User: The target is a BppU N-terminal domain-containing protein from Halorubrum.

Target sequence: MAVELTNTDDQARTFHLALETESGMLDWQSHRTDAGVTERVTITPSGDASPVALHGSVEEFAGSVNILGVDDLDEDYCLRFNFWYEHPADERPQLAQVTDIEC

Starting nanobody, numbered sequentially along the chain: QVQLQESGGGLVQTGGSLRLSCKASGRTSSIIAMAWSRQAPGKQREFVASIIGFYGKTYYSGSVKGRFTVSRDNAKETVYLQMNDLKPEDSAVYYCAAMTEFGRVTRLESYDYWGRGTQVTVSS

The two are predicted to dock like this:
């Protein structure tokens, strides 16, 4: 799974992510992203359980997105997500699945 | 559709302790964060504390930090507010709230479901 972290703030921000599977939550990951930077990170599911949701937090914001389009194929499936933080847009950080993008 | 019910309010002496509970029911799987707010007579409702569901991180207003603790029972849809070293200025109606969409967990406008409130009165 690929997550694009976008920090449009004027300070470095740490994004926190955890994948939820049918068998439970995986460990939280933390990614420090410098001011004005977009960073791509990969989440590799461990075990056989299918992904069900992606959870995210940055600063005082939190949210979740249900994962759509999961197959039972053994290879990395092209599940793509955007997570961005905007300043002064304290009102509109977002975590969303991208469903119309090539692998 | 989330319903919230607070309990545990009452009368307590200055320096005392009280524990509030908030039980969520309905579509509780959609809850991202839960919060406590309070409103004293003639004042605006103010943020007290919040907790992010699956992450467990907690936030406090400056007026309660170090005295109040918010917690969640992972097996239950219940959030608690432990209030220690209570002061007369803590007297208010305390409201439980739930956030079901991406938002700022310390901003009351992020919360789309609210309980009816429970009265806390701290006497001298």
């Amino acid at each position: 799974m690929a997550v694009e972290l976008t920090n449009t703030d004027d300070q470095a921000r740490t994004f926190h992510l955890a994948l939820e599977t049918e068998s439970g939550m995986l460990d939280w990951q933390s990614h420090r992203t410098d001011a004005g930077v977009t960073e791509r990170v990969t989440i590799t599911p461990s075990g056989d359980a299918s992904p069900v949701a992606l959870h995210g937090s940055v600063e005082e914001f939190a949210g979740s997105v249900n994962i759509l389009g999961v197959d039972d194929l053994d290879e990395d499936y092209c599940l793509r997500f955007n997570f961005w933080y905007e300043h002064p847009a304290d009102e509109r950080p977002q975590l969303a699945q991208v469903t119309d993008i090539e692998c | 559709q989330v319903q919230l019910q607070e309990s545990g309010g009452g009368l307590v002496q200055t320096g005392g302790s009280l524990r509030l509970s908030c039980k969520a029911s309905g579509r509780t799987s959609s809850i991202i964060a839960m919060a406590w707010s309070r409103q004293a007579p003639g004042k605006q409702r103010e943020f007290v504390a919040s907790i992010i569901g699956f992450y467990g991180k907690t936030y406090y207003s400056g007026s309660v930090k170090g005295r109040f603790t918010v917690s969640r029972d992972n097996a239950k849809e219940t959030v608690y507010l432990q209030m220690n070293d209570l002061k007369p200025e803590d007297s208010a109606v305390y409201y439980c709230a739930a956030m079901t969409e991406f938002g700022r967990v310390t901003r009351l406008e992020s919360y789309d479901y609210w309980g009816r409130g429970t009265q806390v009165t701290v006497s001298s």

Model: All structures and binding effects here are computed predictions, not experimental measurements.

User: What is the expected outcome of changing the binder's glutamate 101 to leucine, phenylalanine 102 to lysine and threonine 106 to arginine?

Model: Binding is likely much impaired, with no reliable pose. In the parent sequence, these CDR3 residues all meet the target: Glu101 grazes Ala62, Phe102 lies against a largely nonpolar patch including Phe61, Phe83, Pro93 and Leu95, and Thr106 hydrogen-bonds to Glu60. Lysine seems ill-suited to that patch, but no substitution is isolated.

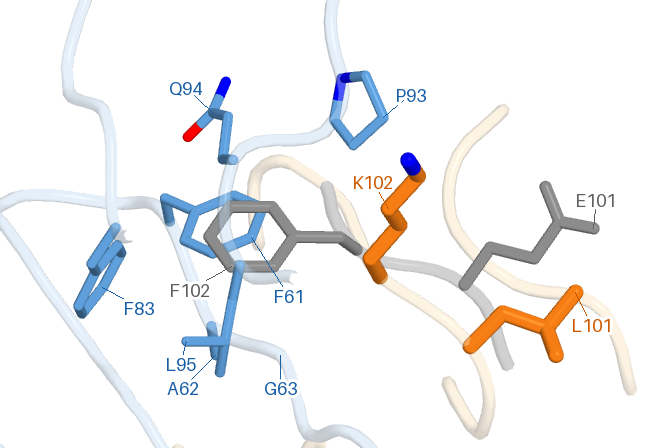
Phenylalanine 102 to lysine and glutamate 101 to leucine near target Phe61, Ala62 and Leu95, with old side chains gray, new ones orange and target residues blue. Each close-up shows one of several predicted models, with close polar atoms joined by dashes; the discussion ignores those that don't recur across predictions.

User: Would arginine 104 to tyrosine be a step backward?

Model: Yes, predicted binding worsens sharply. Arg104 in CDR3 rests on target Phe61 and forms a salt bridge with Glu60. Tyrosine cannot supply that charge, which this parent sequence may depend on, and no dependable pose emerges.

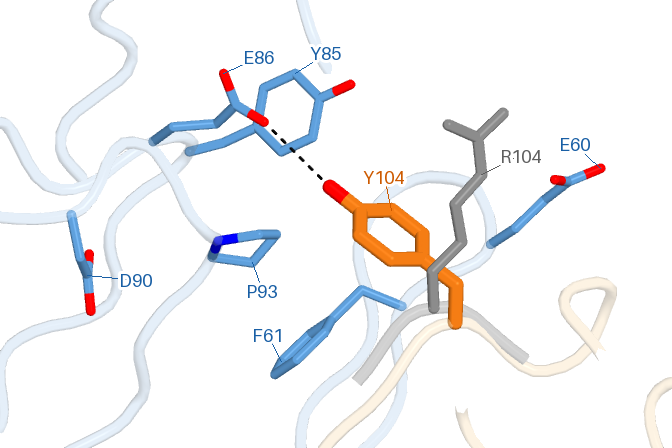
Arginine 104 to tyrosine near target Glu60, Phe61 and Glu86.

User: Does isoleucine 52 to leucine hurt or help?

Model: It is predicted to hurt badly, leaving the pose uncertain. Ile52 in CDR2 sits against target Ala62. Leucine is just as nonpolar but branches farther from the backbone, so shape probably matters here.

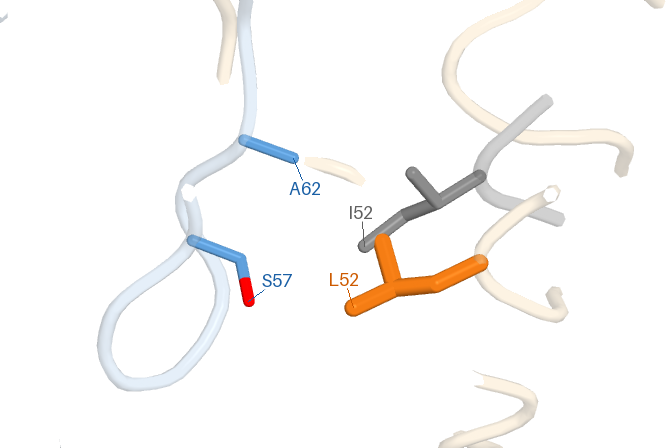
Isoleucine 52 to leucine near target Ser57 and Ala62.

User: Is methionine 99 to isoleucine bad news?

Model: It is neutral news in the model, so the parent sequence stays. Met99 in CDR3 packs against target Ala62, which isoleucine only brushes. The pose shifts: binder Arg27 and Ser29 gain polar contacts with target Glu20, and Ile32 reaches Trp28. Meanwhile, binder Phe54 leaves His55, and Tyr55 loses Trp28 and its hydrogen bond to His16. These changes may cancel.

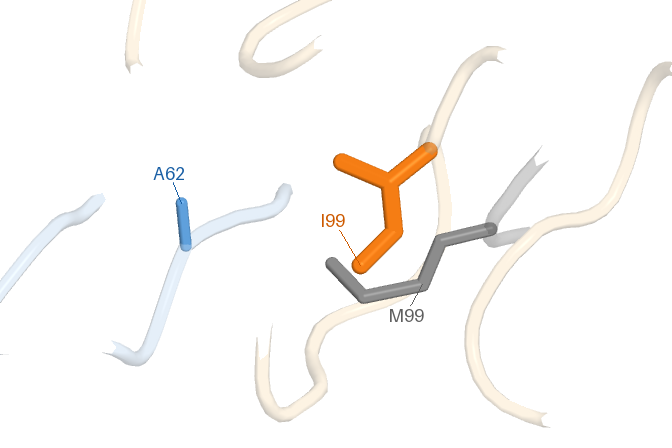
Methionine 99 to isoleucine beside target Ala62.

User: Would I regret ordering tyrosine 55 to arginine, glycine 103 to arginine and arginine 107 to tyrosine together?

Model: Probably, since predicted binding gets far worse and no pose is convincing. Tyr55 in CDR2 hydrogen-bonds to target His16 and touches Trp28 and Ser57. In CDR3, Gly103 pairs its backbone with target Ala62, while Arg107 has no stable contact. A long side chain at 103 might disrupt the pairing, though the effects cannot be separated.

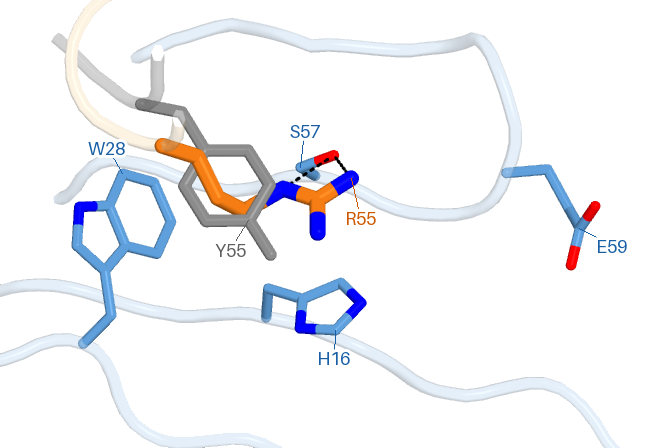
Tyrosine 55 to arginine near target His16, Trp28 and Ser57.

User: Is isoleucine 32 to leucine beneficial, detrimental or neutral?

Model: Strongly detrimental, by prediction. Ile32 in CDR1 lies on target Ala62 and Gly63, and the variant has no trustworthy pose. Those small residues leave a flat stretch of strand, which leucine's forked tip may fit poorly.

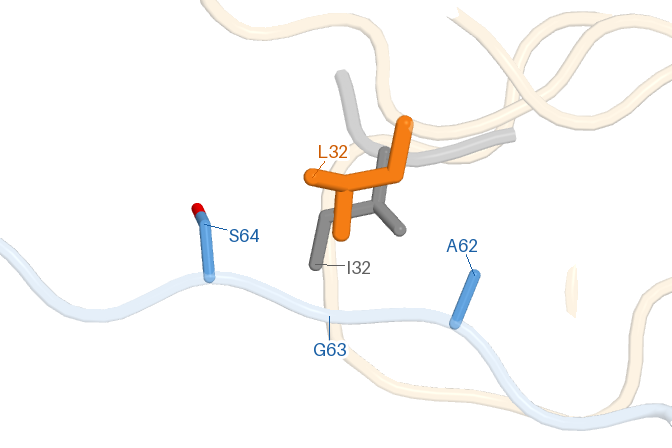
Isoleucine 32 to leucine near target Ala62, Gly63 and Ser64.

User: What should I expect from phenylalanine 54 to methionine?

Model: Binding is likely comparable, and the parent sequence is kept. Phe54 in CDR2 touches target Met25 and His55, while methionine keeps only Met25. A flexible nonpolar side chain apparently suffices in this pose.

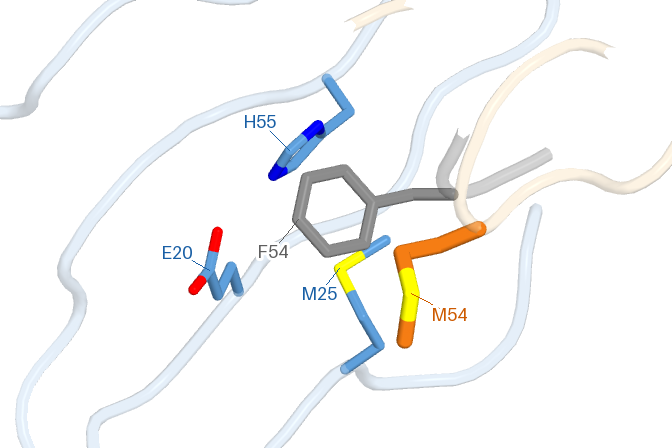
Phenylalanine 54 to methionine near target Met25 and His55.

User: Would phenylalanine 54 to tryptophan, tyrosine 55 to histidine and phenylalanine 102 to leucine be a step backward?

Model: Yes, a large one in the predictions, with no clear pose. The variant enlarges the ring by target Met25, shortens the residue bonded to target His16, and removes the ring from the target's Phe61 and Leu95 patch. Any of these could be responsible.

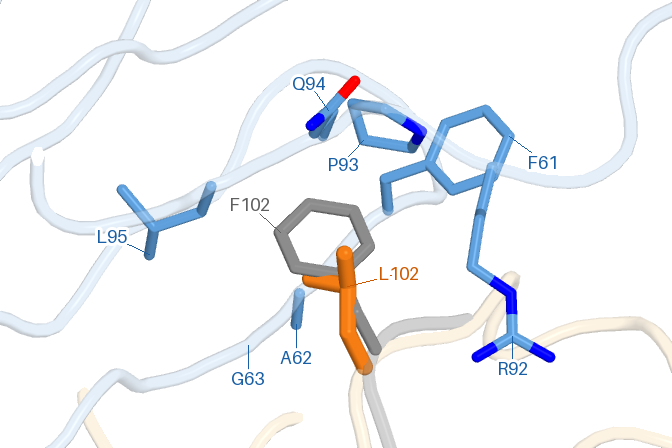
Phenylalanine 102 to leucine near target Phe61, Pro93 and Leu95.

User: Does valine 105 to leucine hurt or help?

Model: It hurts modelled binding severely. Val105 in CDR3 packs against target Glu60, and their backbones share a hydrogen bond. The variant finds no reliable pose. Valine's branching next to the backbone favors an extended chain, so it may support this pairing better than leucine.

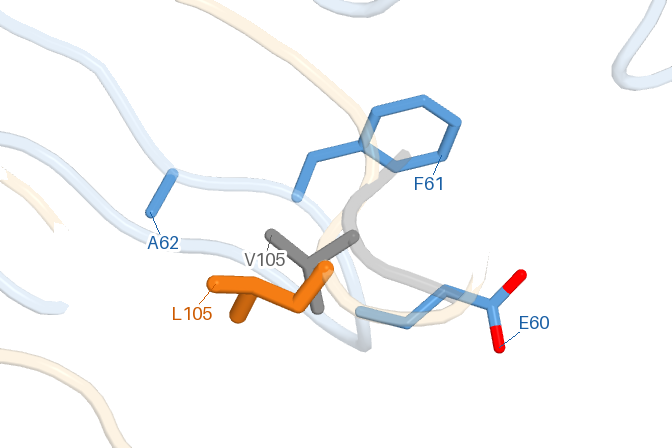
Valine 105 to leucine near target Glu60, Phe61 and Ala62.

User: Is it bad news to combine tyrosine 55 to arginine, phenylalanine 102 to leucine and glycine 103 to alanine?

Model: Yes, predicted binding suffers greatly and the pose is unresolved. Tyr55's bond to target His16, Phe102's broad packing and Gly103's pairing with target Ala62 are all at stake. Even a methyl group might crowd that pairing, but the other substitutions also appear in earlier poorly rated variants, so the cause stays open.

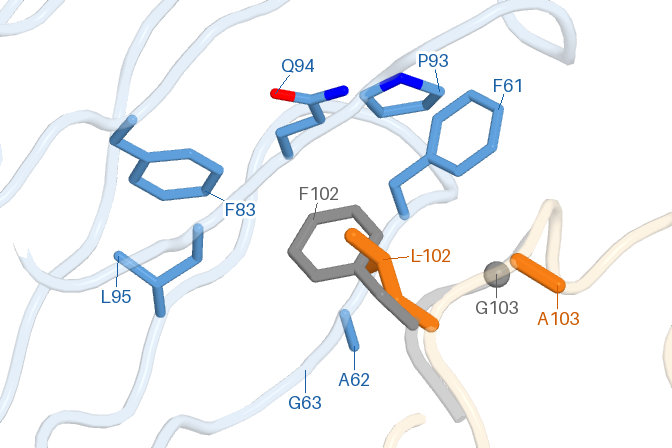
Phenylalanine 102 to leucine and glycine 103 to alanine near target Phe61, Ala62 and Leu95.

User: Would I regret ordering tyrosine 59 to valine?

Model: Probably, as computed binding falls steeply, with no dependable pose. Tyr59 in CDR2 hydrogen-bonds to the backbone of target Glu59 and leans on Glu60. Valine lacks the hydroxyl and is likely too short to reach this loop.

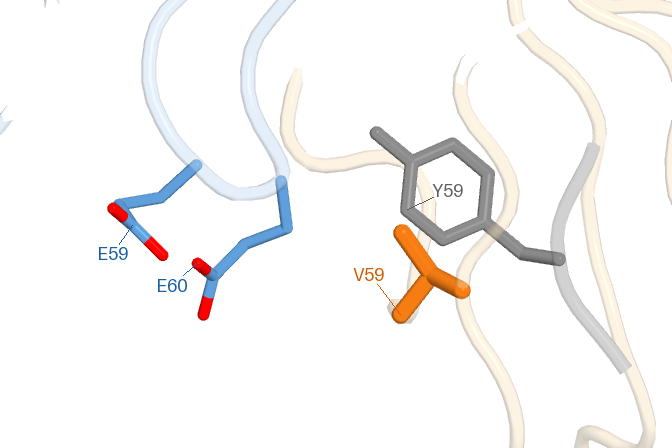
Tyrosine 59 to valine near target Glu59 and Glu60.

User: Which label fits serine 29 to arginine, tyrosine 55 to proline and arginine 104 to tyrosine together: beneficial, detrimental or neutral?

Model: Beneficial, by prediction, and this variant becomes the parent sequence. Ser29 in CDR1 has no lasting contact, whereas Arg29 brushes the target around Glu20 and Glu22, an acidic area suited to its charge. Pro55 keeps only the packing on target His16. Tyr104 gives up the salt bridge but still touches target Glu60 and Phe61, adding Pro93 and a hydrogen bond to Glu86.

The pose shifts too. Binder Phe54 moves from target Met25 and His55 to His16, Ile32 reaches Ser64, Ile52 reaches Ser57, and Phe102 loses Ala62. Tyr104 alone fares badly, so its fit seems to depend on one or both companions, and the gain belongs to the combination.

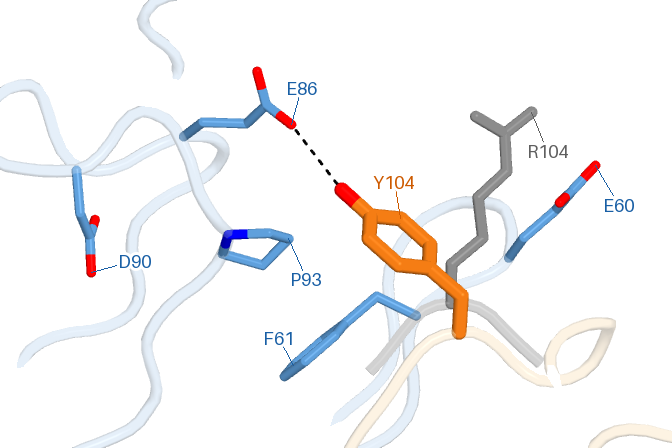
Arginine 104 to tyrosine near target Glu60, Phe61, Glu86 and Pro93.

User: What is the expected outcome of phenylalanine 54 to arginine?

Model: Binding is likely far weaker, and no pose is convincing. Phe54 now lies against target His16 and Trp28, with a backbone hydrogen bond to Ser57. Given methionine's tolerance in the earlier pose, this position may prefer a nonpolar side chain to a charged one.

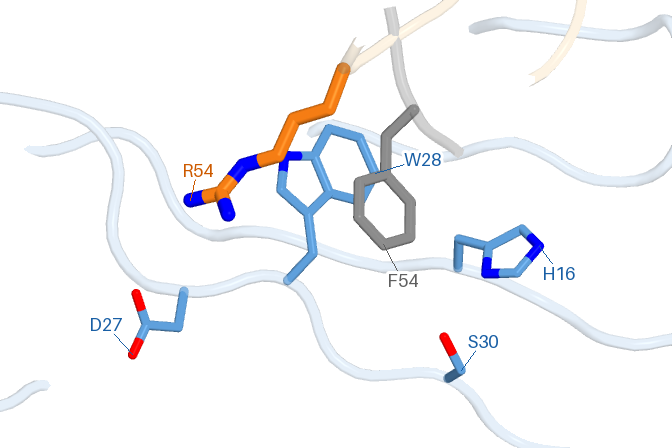
Phenylalanine 54 to arginine, overlaid on the parent sequence's pose, near target His16, Asp27 and Trp28.

User: Would valine 105 to asparagine be a step backward?

Model: Yes, predicted binding drops sharply, leaving no clear pose. Val105 still packs and pairs with target Glu60. Asparagine, like leucine, lacks a branch next to the backbone, which suggests that valine's shape matters beyond its nonpolar character.

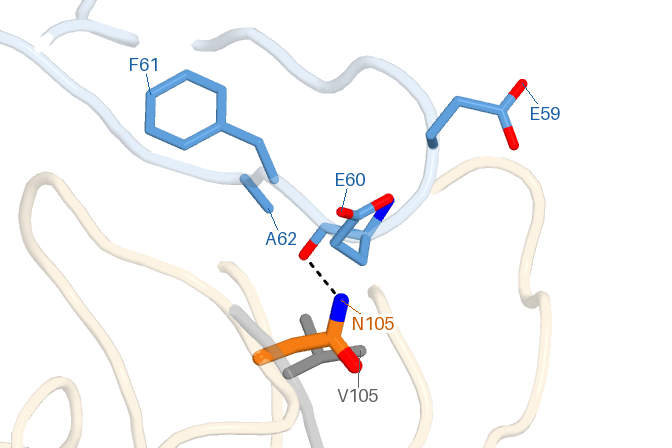
Valine 105 to asparagine near target Glu59, Glu60 and Phe61.

User: Does serine 110 to glutamate hurt or help?

Model: It is predicted to help, and it joins the parent sequence. Ser110 in CDR3 makes no consistent contact, while glutamate forms a salt bridge with Arg92 on a target loop. Binder Tyr104 also gains packing on Arg92. These additions seem to outweigh binder Arg107 coming near that same positive charge and Ile32 losing target Ser64.

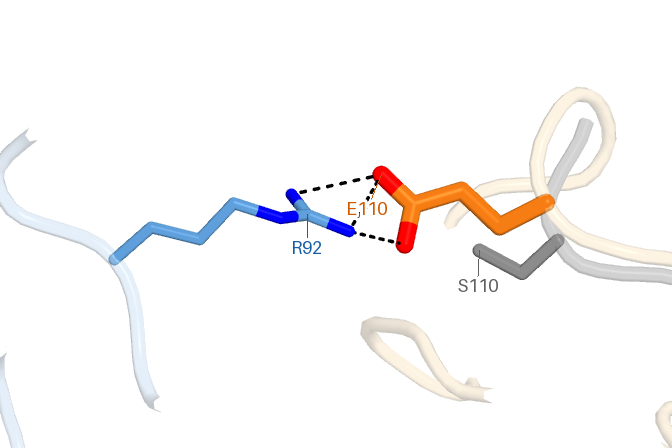
Serine 110 to glutamate beside target Arg92.

User: Is isoleucine 32 to histidine bad news?

Model: No, it is good news: predicted binding rises, and the substitution is carried forward. His32 keeps isoleucine's packing on target Ala62 and Gly63, and adds packing and a hydrogen bond with Ser64. A flat, polar ring may suit this strand in a way leucine does not, though leucine is assessed in the earlier pose. Binder Met99 gains contact with target Ala62, and Phe102 with Gly63 and Ser64, while Glu101 loses a backbone hydrogen bond to Ser64.

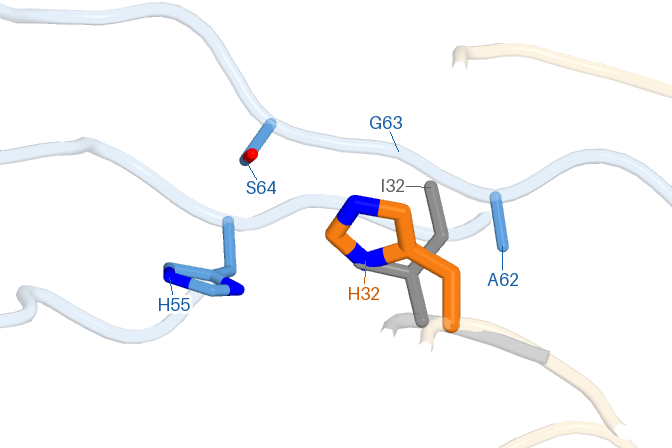
Isoleucine 32 to histidine near target Ala62, Gly63 and Ser64.

User: Would I regret ordering threonine 58 to alanine?

Model: Not really, since predicted binding is about unchanged. Neither residue makes steady target contact from this CDR2 position, which plausibly explains it. The parent sequence keeps threonine.

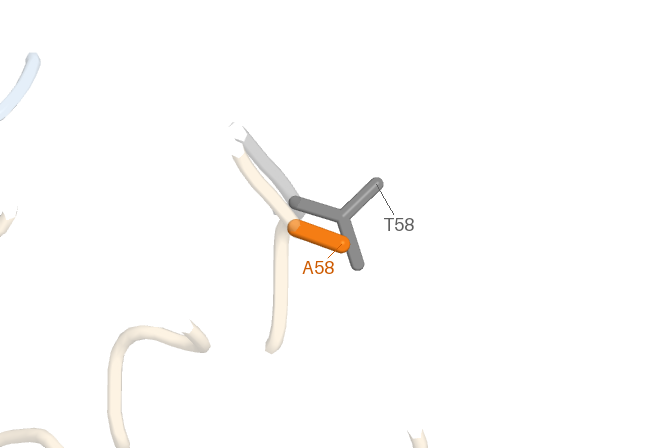
Threonine 58 to alanine, with no target residue close enough to draw.

User: Which design comes out best, and what does this target want from a binder?

Model: The best carries Arg29, His32, Pro55, Tyr104 and Glu110. It is predicted to bind far better than the start, with a confidently modelled interface.

Final sequence: QVQLQESGGGLVQTGGSLRLSCKASGRTRSIHAMAWSRQAPGKQREFVASIIGFPGKTYYSGSVKGRFTVSRDNAKETVYLQMNDLKPEDSAVYYCAAMTEFGYVTRLEEYDYWGRGTQVTVSS

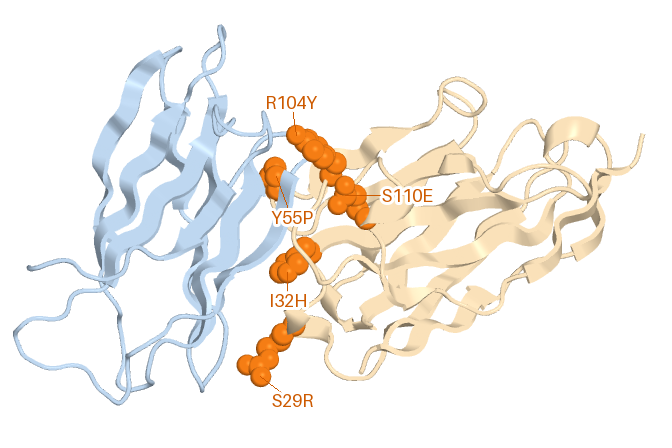
The whole final complex, with the target pale blue, the binder pale orange and side chains that differ from the start as orange spheres.

The predictions favor a binder built around the target's stretch from Glu60 to Ser64. Binder Gly103 and Val105 pair backbones with Ala62 and Glu60, and Thr106 hydrogen-bonds to Glu60. Around that core, they favor snug nonpolar packing from Ile52 on target Ala62, a long aromatic Tyr59 against Glu60, and a flat hydrogen-bonding His32 at Ser64. Binder Phe102 covers target Phe61 and Leu95, although its importance, like that of Gly103 and Thr106, is never isolated.

At the edges, the favored design sets nonpolar Phe54 and Pro55 against target His16, and matches charges: binder Arg29 with target Glu20, and binder Glu110 with target Arg92. Tyr104 reaches target Glu86 and Pro93, but is favored only in designs that also carry Arg29 and Pro55.

The predictions argue against arginine at binder position 54, valine at 59, asparagine at 105, and seemingly mild swaps to leucine at 32, 52 or 105.